# Interface mutations in a minibinder against a CENP-V/GFA domain-containing protein

The binder covers a surface of a Paracoccaceae CENP-V/GFA domain-containing protein made up of a largely nonpolar helix face, strands bearing tyrosine and leucine, and surrounding loops, with several charged residues nearby. The binder is a helical protein of 77 residues. All structures and binding outcomes described here come from computation, and none from measurement.

Target sequence: MSHDLTGHCLCGAVQVTVRNPAHELGACHCAMCRRWTGVAFVTLDVPEADLTVTGSEHIRSYASSDWAERSFCGTCGSALWYRLKPGVGPTDYYMAAGLLDDLSGQRLEREIYIDRKPGAFAFAGPTQQMTEAEFLATLQANPEE

Starting binder sequence: GPRESARAKARVRELIPEAQAVVAAPEHDSARRRALAGEIYRLLPLMTEADKDEVFLGLFDAAMLFLAVRKARRRAQ

The predicted pose of the binder on its target:
């Protein structure tokens, strides 16, 4: 039996099923994620092939840049995911972990933009942490092509 | 200083669409990508937090695109 995850937005209009869920959650502390979600954007990385969505007619998207969008339920405002826009390149859904009904099998393992996190809070550790500079330095990596 | 930060910000704004194009291209030019990323990386410490905030969306999304391309290539191997 697979350990699929199910979830939904606050009002239930958007429903998700994640097959083969990763065990790892990540958190982004950047200013945009904080402003969007109130504190930090905690996500499950979901390949497109592993995601089933119903209620997509309720989904609205904000184009946060020319190539990325942040989606939310148009009825209740629940944050759903960040993704690169269709056609820009390969993409996963960086899904809001708060949508998921049961996170008991998941653990927070990574935090990015840790230097932007307010001192008012911290997640229980340990986590692998990256500052803004460290995260952006990944653009310099030699890729395994 | 403020003038140095403003010059760095202006340069990063020019580099972001070039980085986007290189990363998105079917024929990934790794040398060009690394050169663009290296210049951006050297400019970051020259910028004030306010100036970084003004270019943040482009920088974040460029990094996310690169990571997505790497991930897709690893899955295809």
């Amino acid at each position: 039996m697979s350990h699929d995850l199910t979830g939904h937005c606050l009002c239930g209009a958007v429903q998700v099923t994640v097959r083969n869920p990763a065990h790892e959650l990540g958190a982004c502390h950047c200013a945009m994620c904080r402003r969007w979600t109130g504190v930090a954007f905690v996500t499950l990385d979901v390949p497109e092939a592993d995601l089933t969505v119903t209620g997509s007619e309720h989904i609205r998207s904000y184009a946060s840049s020319d190539w990325a969008e942040r989606s939310f339920c148009g009825t209740c405002g629940s944050a759903l995911w960040y993704r690169l826009k269709p056609g820009v390149g390969p993409t996963d859904y960086y899904m809001a972990a708060g949508l998921l009904d049961d996170l008991s099998g998941q653990r927070l393992e990574r935090e990015i933009y840790i230097d932007r996190k307010p001192g008012a809070f911290a997640f229980a550790g340990p986590t692998q942490q990256m500052t803004e500079a460290e995260f952006l330095a990944t653009l310099q990596a030699n890729p395994e092509e | 200083g403020p003038r140095e930060s403003a010059r760095a910000k202006a340069r990063v704004r020019e580099l972001i669409p070039e980085a986007q194009a290189v990363v998105a291209a079917p024929e990934h030019d790794s040398a060009r990508r690394r050169a663009l990323a290296g210049e951006i990386y050297r400019l970051l410490p020259l910028m004030t937090e306010a100036d970084k905030d003004e270019v943040f969306l482009g920088l974040f999304d460029a990094a996310m695109l690169f990571l997505a391309v790497r991930k897709a290539r690893r899955r295809a191997q």

In the starting design, helix 3 supplies most of the contacts, helix 2 lies against the target's C-terminal region, and helix 1 reaches target W67. Each candidate is made from, and compared with, the best design so far, called the reference. The starting design is the first reference, and all mutations are in the binder.

(1) Carrying L57->R + D61->L, the binder is predicted to bind worse than the reference. In the reference's helix 3, L57 rests against target M32 and S64, and D61 hydrogen-bonds to target S65 and Y82. The candidate cannot be placed reliably on the target, so its contacts are unknown. Adding a charge beside methionine or removing a partner for two hydroxyl groups could each be costly, but the two effects cannot be separated. Neither mutation is kept.

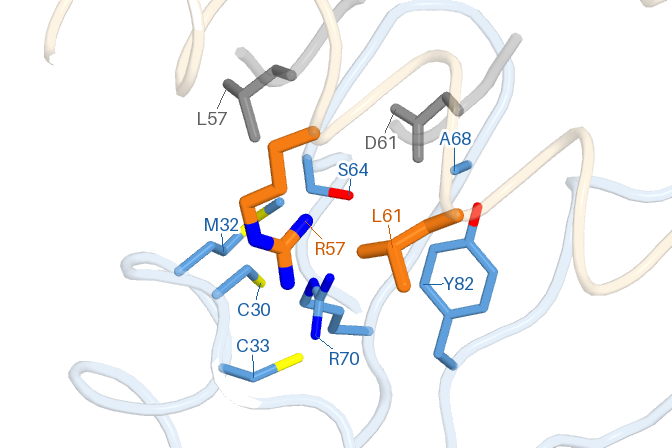
L57->R + D61->L, laid onto the reference pose, with old side chains in gray, new ones in orange and target residues, including M32, S64 and Y82, in blue. These views use one predicted model apiece and draw its polar contacts as dashes; the text follows the consensus of the predictions, so the two can differ.

(2) The predicted binding verdict for A63->V is a large improvement. In helix 3, alanine touches only target F135, whereas valine reaches F135, L136, T138 and L139 on the target helix. Its two extra methyl groups probably fill space against this mostly nonpolar face. Elsewhere, binder Q20 gains a hydrogen bond to target W67, and binder E49 no longer sits near the like charge of target E132. This candidate becomes the reference.

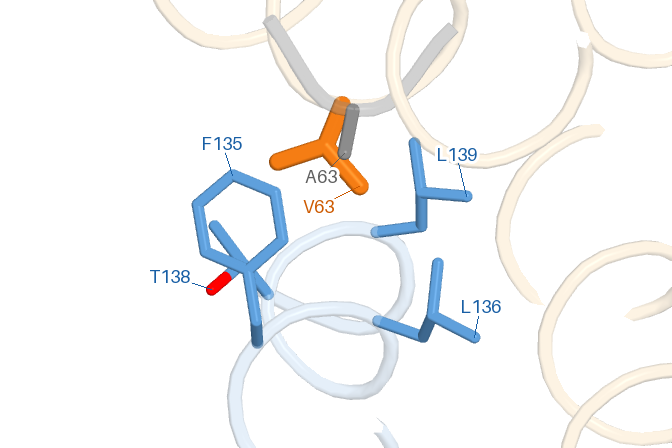
A63->V beside target F135, L136, T138 and L139.

(3) V63->F is expected to weaken the complex with the target greatly. Phenylalanine retains target F135 and T138 but loses L136 and L139, and the hydrogen bond from binder Q20 to target W67 disappears. Taken with the alanine result, this suggests a site of limited size, which valine fills and an aromatic ring fits poorly. V63 stays.

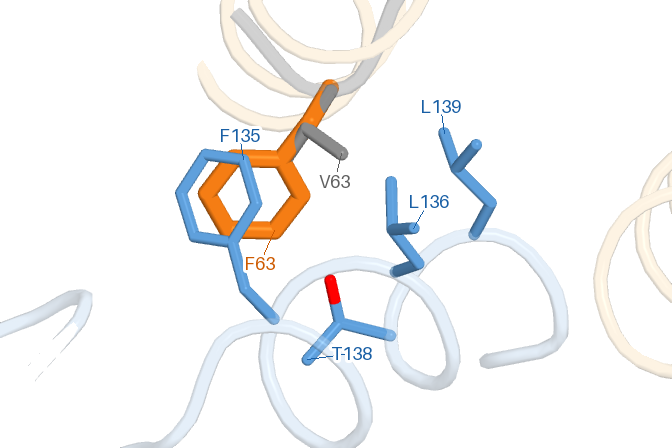
V63->F beside target F135, L136, T138 and L139.

(4) With M64->T, the binder is modelled to bind far worse than the reference. Both side chains contact target Y82, L84 and Y94 from helix 3, so the partners alone do not explain the result. A long, flexible methionine may fit these strand residues more closely than a short, polar threonine, which is also less suited to a helix. Binder K71 also loses a hydrogen bond to target Y94. M64 is retained.

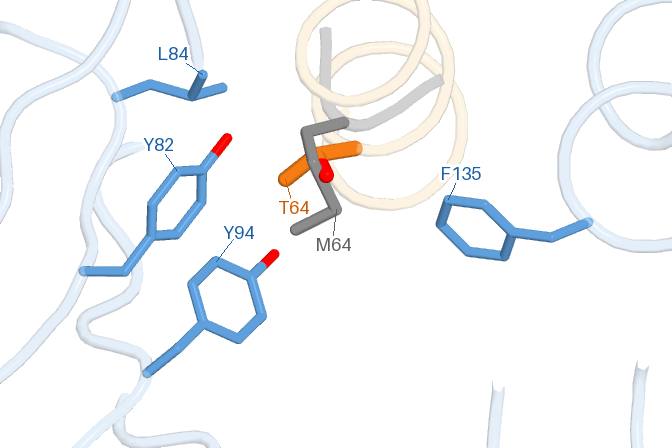
M64->T with target Y82, L84, Y94 and F135.

(5) For L59->F, the computed verdict is much worse binding. Leucine at this helix 3 position lies against target L136, and phenylalanine touches both L136 and L139. Meanwhile, binder A62 loses target L139 and binder F66 loses target P143. The ring may gain its extra contact by disturbing the fit of its neighbours. The reference is unchanged.

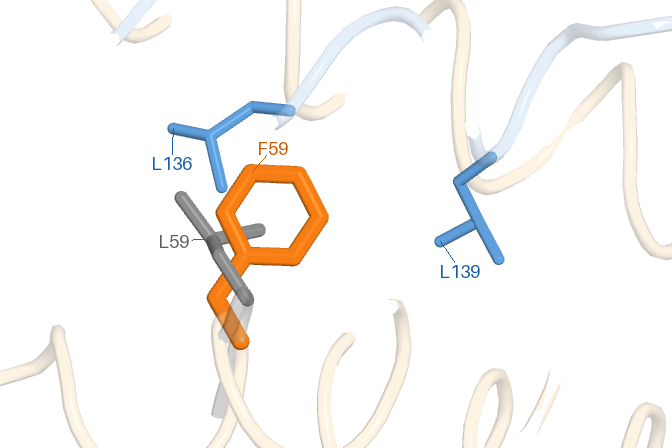
L59->F next to target L136 and L139.

(6) D61->I is expected to weaken the complex substantially. The aspartate's hydrogen bonds to target S65 and Y82 give way to nonpolar contacts with target Y82, L84 and Y94, and the binder adopts a different pose. A plausible reading is that these directional bonds hold helix 3 in register, which isoleucine cannot do. The mutation is dropped.

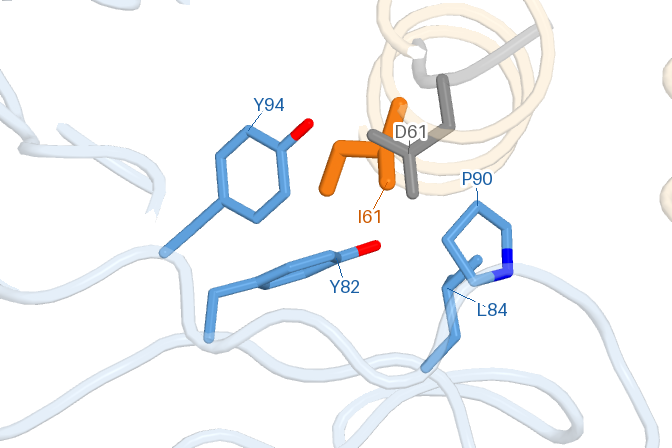
D61->I with target Y82, L84, P90 and Y94, the reference binder laid onto the candidate's pose.

(7) Carrying F66->V, the binder has far weaker predicted binding than the reference. From helix 3, phenylalanine spans target T138, L139, A141 and P143, while valine reaches only the first two. Binder Y41 and L44 in helix 2 also lose contacts with the target. Valine appears too short to bridge the target helix and the loop that follows it. F66 stays.

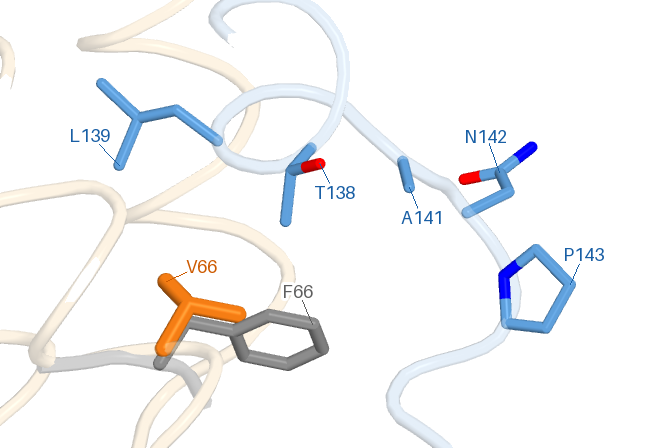
F66->V with target T138, L139, A141, N142 and P143.

(8) The modelled verdict on Q20->F + F56->R is improved binding. In helix 1, F20 gives up the glutamine's hydrogen bond to target W67 but lies against both W67 and V88, a suitable setting for an aromatic ring. In helix 3, position 56 trades packing against target C30, M32 and Y113 for a salt bridge with target E132, although the arginine also approaches the like charge of target R116. Either mutation or both may account for the gain. Both pass into the new reference.

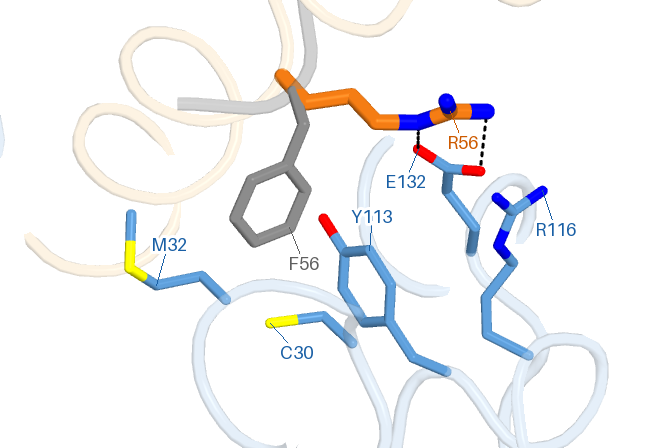
F56->R with target C30, M32, Y113, R116 and E132.

(9) L65->N + F66->S is expected to weaken the complex severely. In the reference's helix 3, L65 contacts target L84, V88 and G89, and F66 contacts target T138, L139 and A141. No dependable pose emerges for the candidate. Two polar side chains probably strip nonpolar packing from both patches at once, though the share of each is unknown. The pair is discarded.

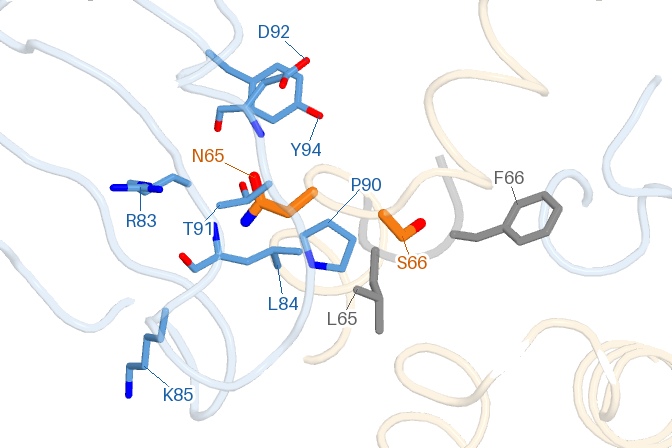
L65->N + F66->S, laid onto the reference pose, with target residues including L84, P90, D92 and Y94.

(10) With R33->V, the binder is predicted to bind worse than the reference. Arginine extends from helix 2 to hydrogen-bond with the backbone of target L139 and A141, near the end of the target helix. Valine only grazes L139, so it seems to remove those bonds without offering useful packing in return. R33 is retained.

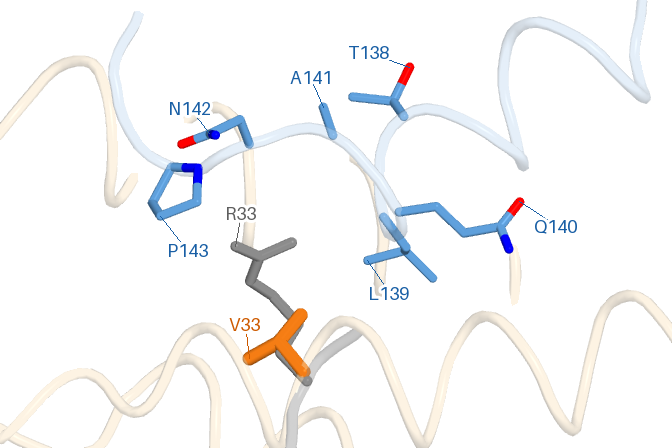
R33->V beside the target segment from T138 to P143.

(11) For V69->S, the predicted verdict is much worse binding. Valine in helix 3 rests on P90 in a target loop, whereas serine makes no consistent contact with the target. Binder F60, V63 and M64 also lose target Y113, L136 and Y82, respectively. The small nonpolar contact with proline may therefore help seat a longer stretch of the helix. V69 stays.

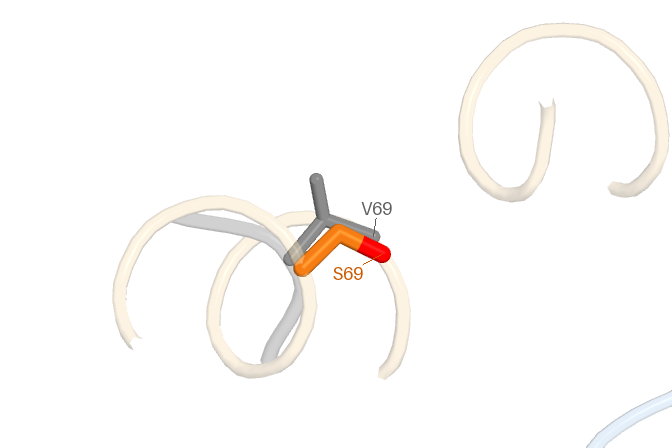
V69->S, the reference binder laid onto the candidate's pose, with no target residue near enough to be drawn.

(12) D61->M is expected to leave the complex far weaker. Methionine touches target Y82 and Y94 but does not reproduce the aspartate's hydrogen bonds to target S65 and Y82. The pose shifts, and binder F20 moves from target W67 and V88 to L84 and P90. As with isoleucine, nonpolar contact seems a poor substitute for a polar anchor. The reference stands.

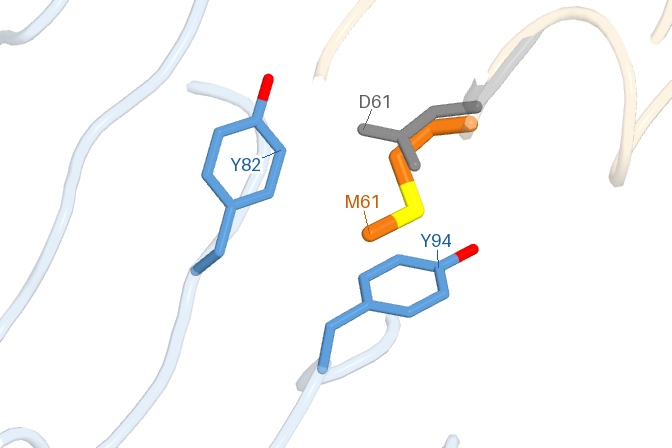
D61->M with target Y82 and Y94, the reference binder laid onto the candidate's pose.

(13) Carrying L57->P, the binder is computed to bind better than the reference. Proline keeps the leucine's contact with target M32, and binder F60 now reaches M32 too, while binder K71 loses its hydrogen bond to target Y94. Proline often disrupts helices, and these contacts do not clearly explain the gain. A local adjustment of helix 3 that settles F60 against the target is one possibility. This candidate becomes the reference.

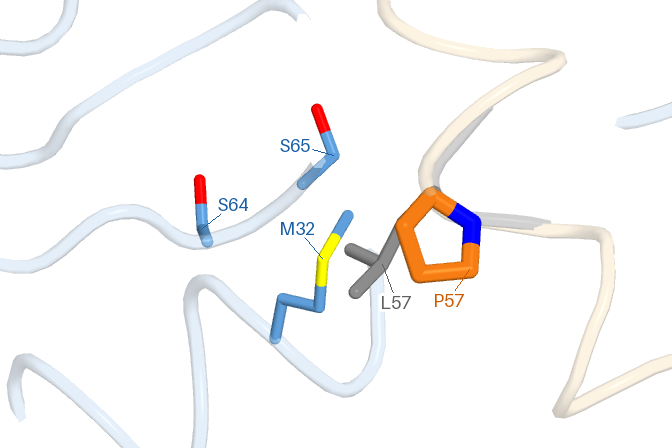
L57->P near target M32, S64 and S65.

(14) The computed verdict on L59->A + R70->F is worsened binding. Both lie in helix 3. Alanine scarcely reaches target L136, against which leucine packs. At position 70, phenylalanine rests on target P143 and E144, where arginine only brushes A141, P143 and E145. The loss at position 59 may outweigh the new loop contact, but neither mutation is tested alone. Neither is carried forward.

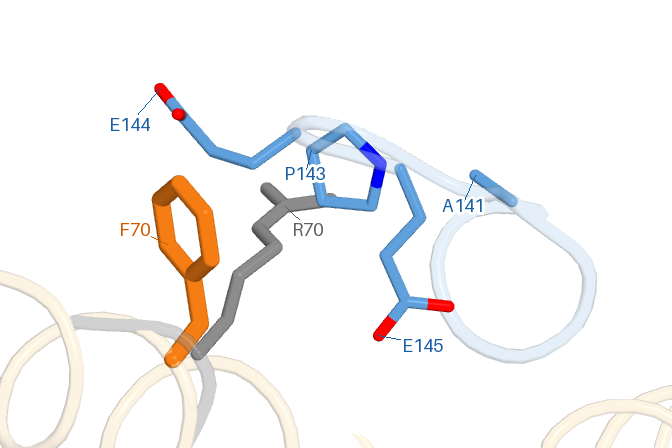
R70->F with target A141, P143, E144 and E145.

(15) R33->L is expected to leave the strength of the complex about the same. The arginine's hydrogen bonds to the backbone of target L139 and A141 are lost, but leucine packs against L139, and binder H28, F66 and R70 gain contact with target P143. Leucine reaches further than valine, which may let packing compensate for the missing bonds. The reference keeps R33.

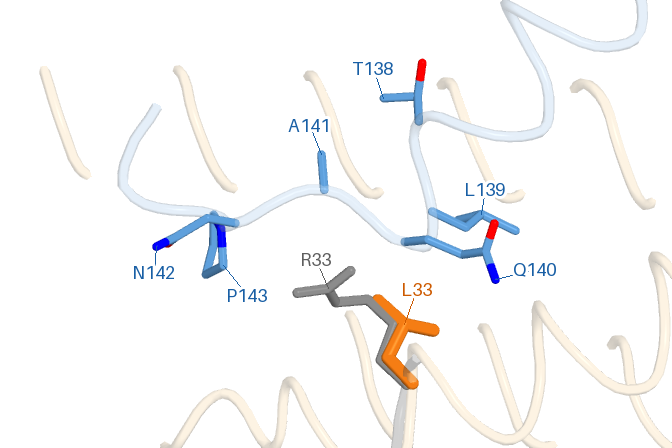
R33->L beside the target segment from T138 to P143.

(16) With D61->Y, the binder is predicted to bind far worse than the reference. In place of the aspartate's bonds to target S65 and Y82, tyrosine contacts target Y82, R83, L84, P90, D92 and Y94 and hydrogen-bonds to the D92 backbone. However, binder P57 and F60 both lose target M32, and binder F20 loses target V88. The bulky ring appears to make its contacts at the expense of the wider interface. D61 is retained.

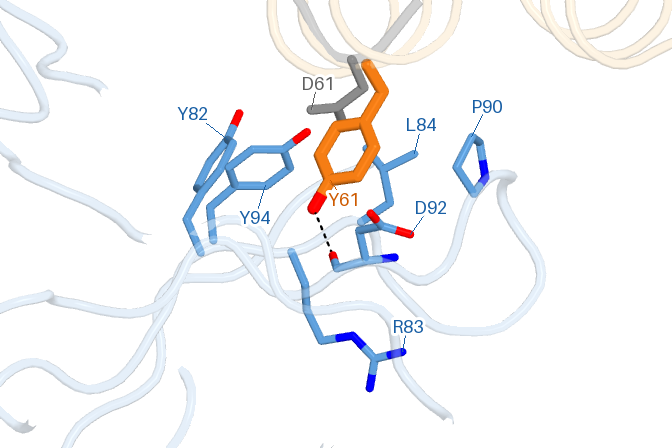
D61->Y with target Y82, R83, L84, P90, D92 and Y94, the reference binder laid onto the candidate's pose.

The best design overall is candidate 13, which differs from the start by Q20->F + F56->R + L57->P + A63->V. It is predicted to bind far better than the starting design, and its interface is modelled with confidence.

Final binder sequence: GPRESARAKARVRELIPEAFAVVAAPEHDSARRRALAGEIYRLLPLMTEADKDEVRPGLFDAVMLFLAVRKARRRAQ

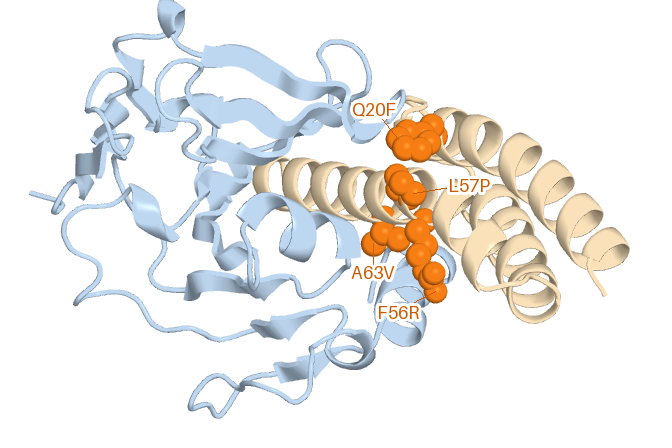
The whole final complex, with the target in pale blue, the binder in pale orange and the side chains that differ from the start as orange spheres.

The predictions favor a binder whose helix 3 combines closely fitted nonpolar side chains with a polar anchor. That anchor is binder D61, bonded to target S65 and Y82. Against the target helix from F135 to L139, the preferred binder residues are a compact valine at 63, leucine at 59 and a far-reaching phenylalanine at 66. Toward the target's strands and P90 loop, they are methionine at 64, valine at 69 and probably leucine at 65, which is tested only in a pair.

Around this core, the predictions favor a side chain at binder position 33 long enough to engage target L139, whether by hydrogen bonding as arginine or by packing as leucine. They also favor proline at 57 beside target M32 and, as a pair, phenylalanine at 20 against target W67 and arginine at 56 opposite target E132. The changes to avoid are nonpolar or aromatic replacements for binder D61, phenylalanine at 59 or 63, and smaller or more polar side chains at 64, 66 and 69. On this surface, touching more target residues does not by itself improve predicted binding, and a side chain is best judged together with its effect on the neighbouring contacts.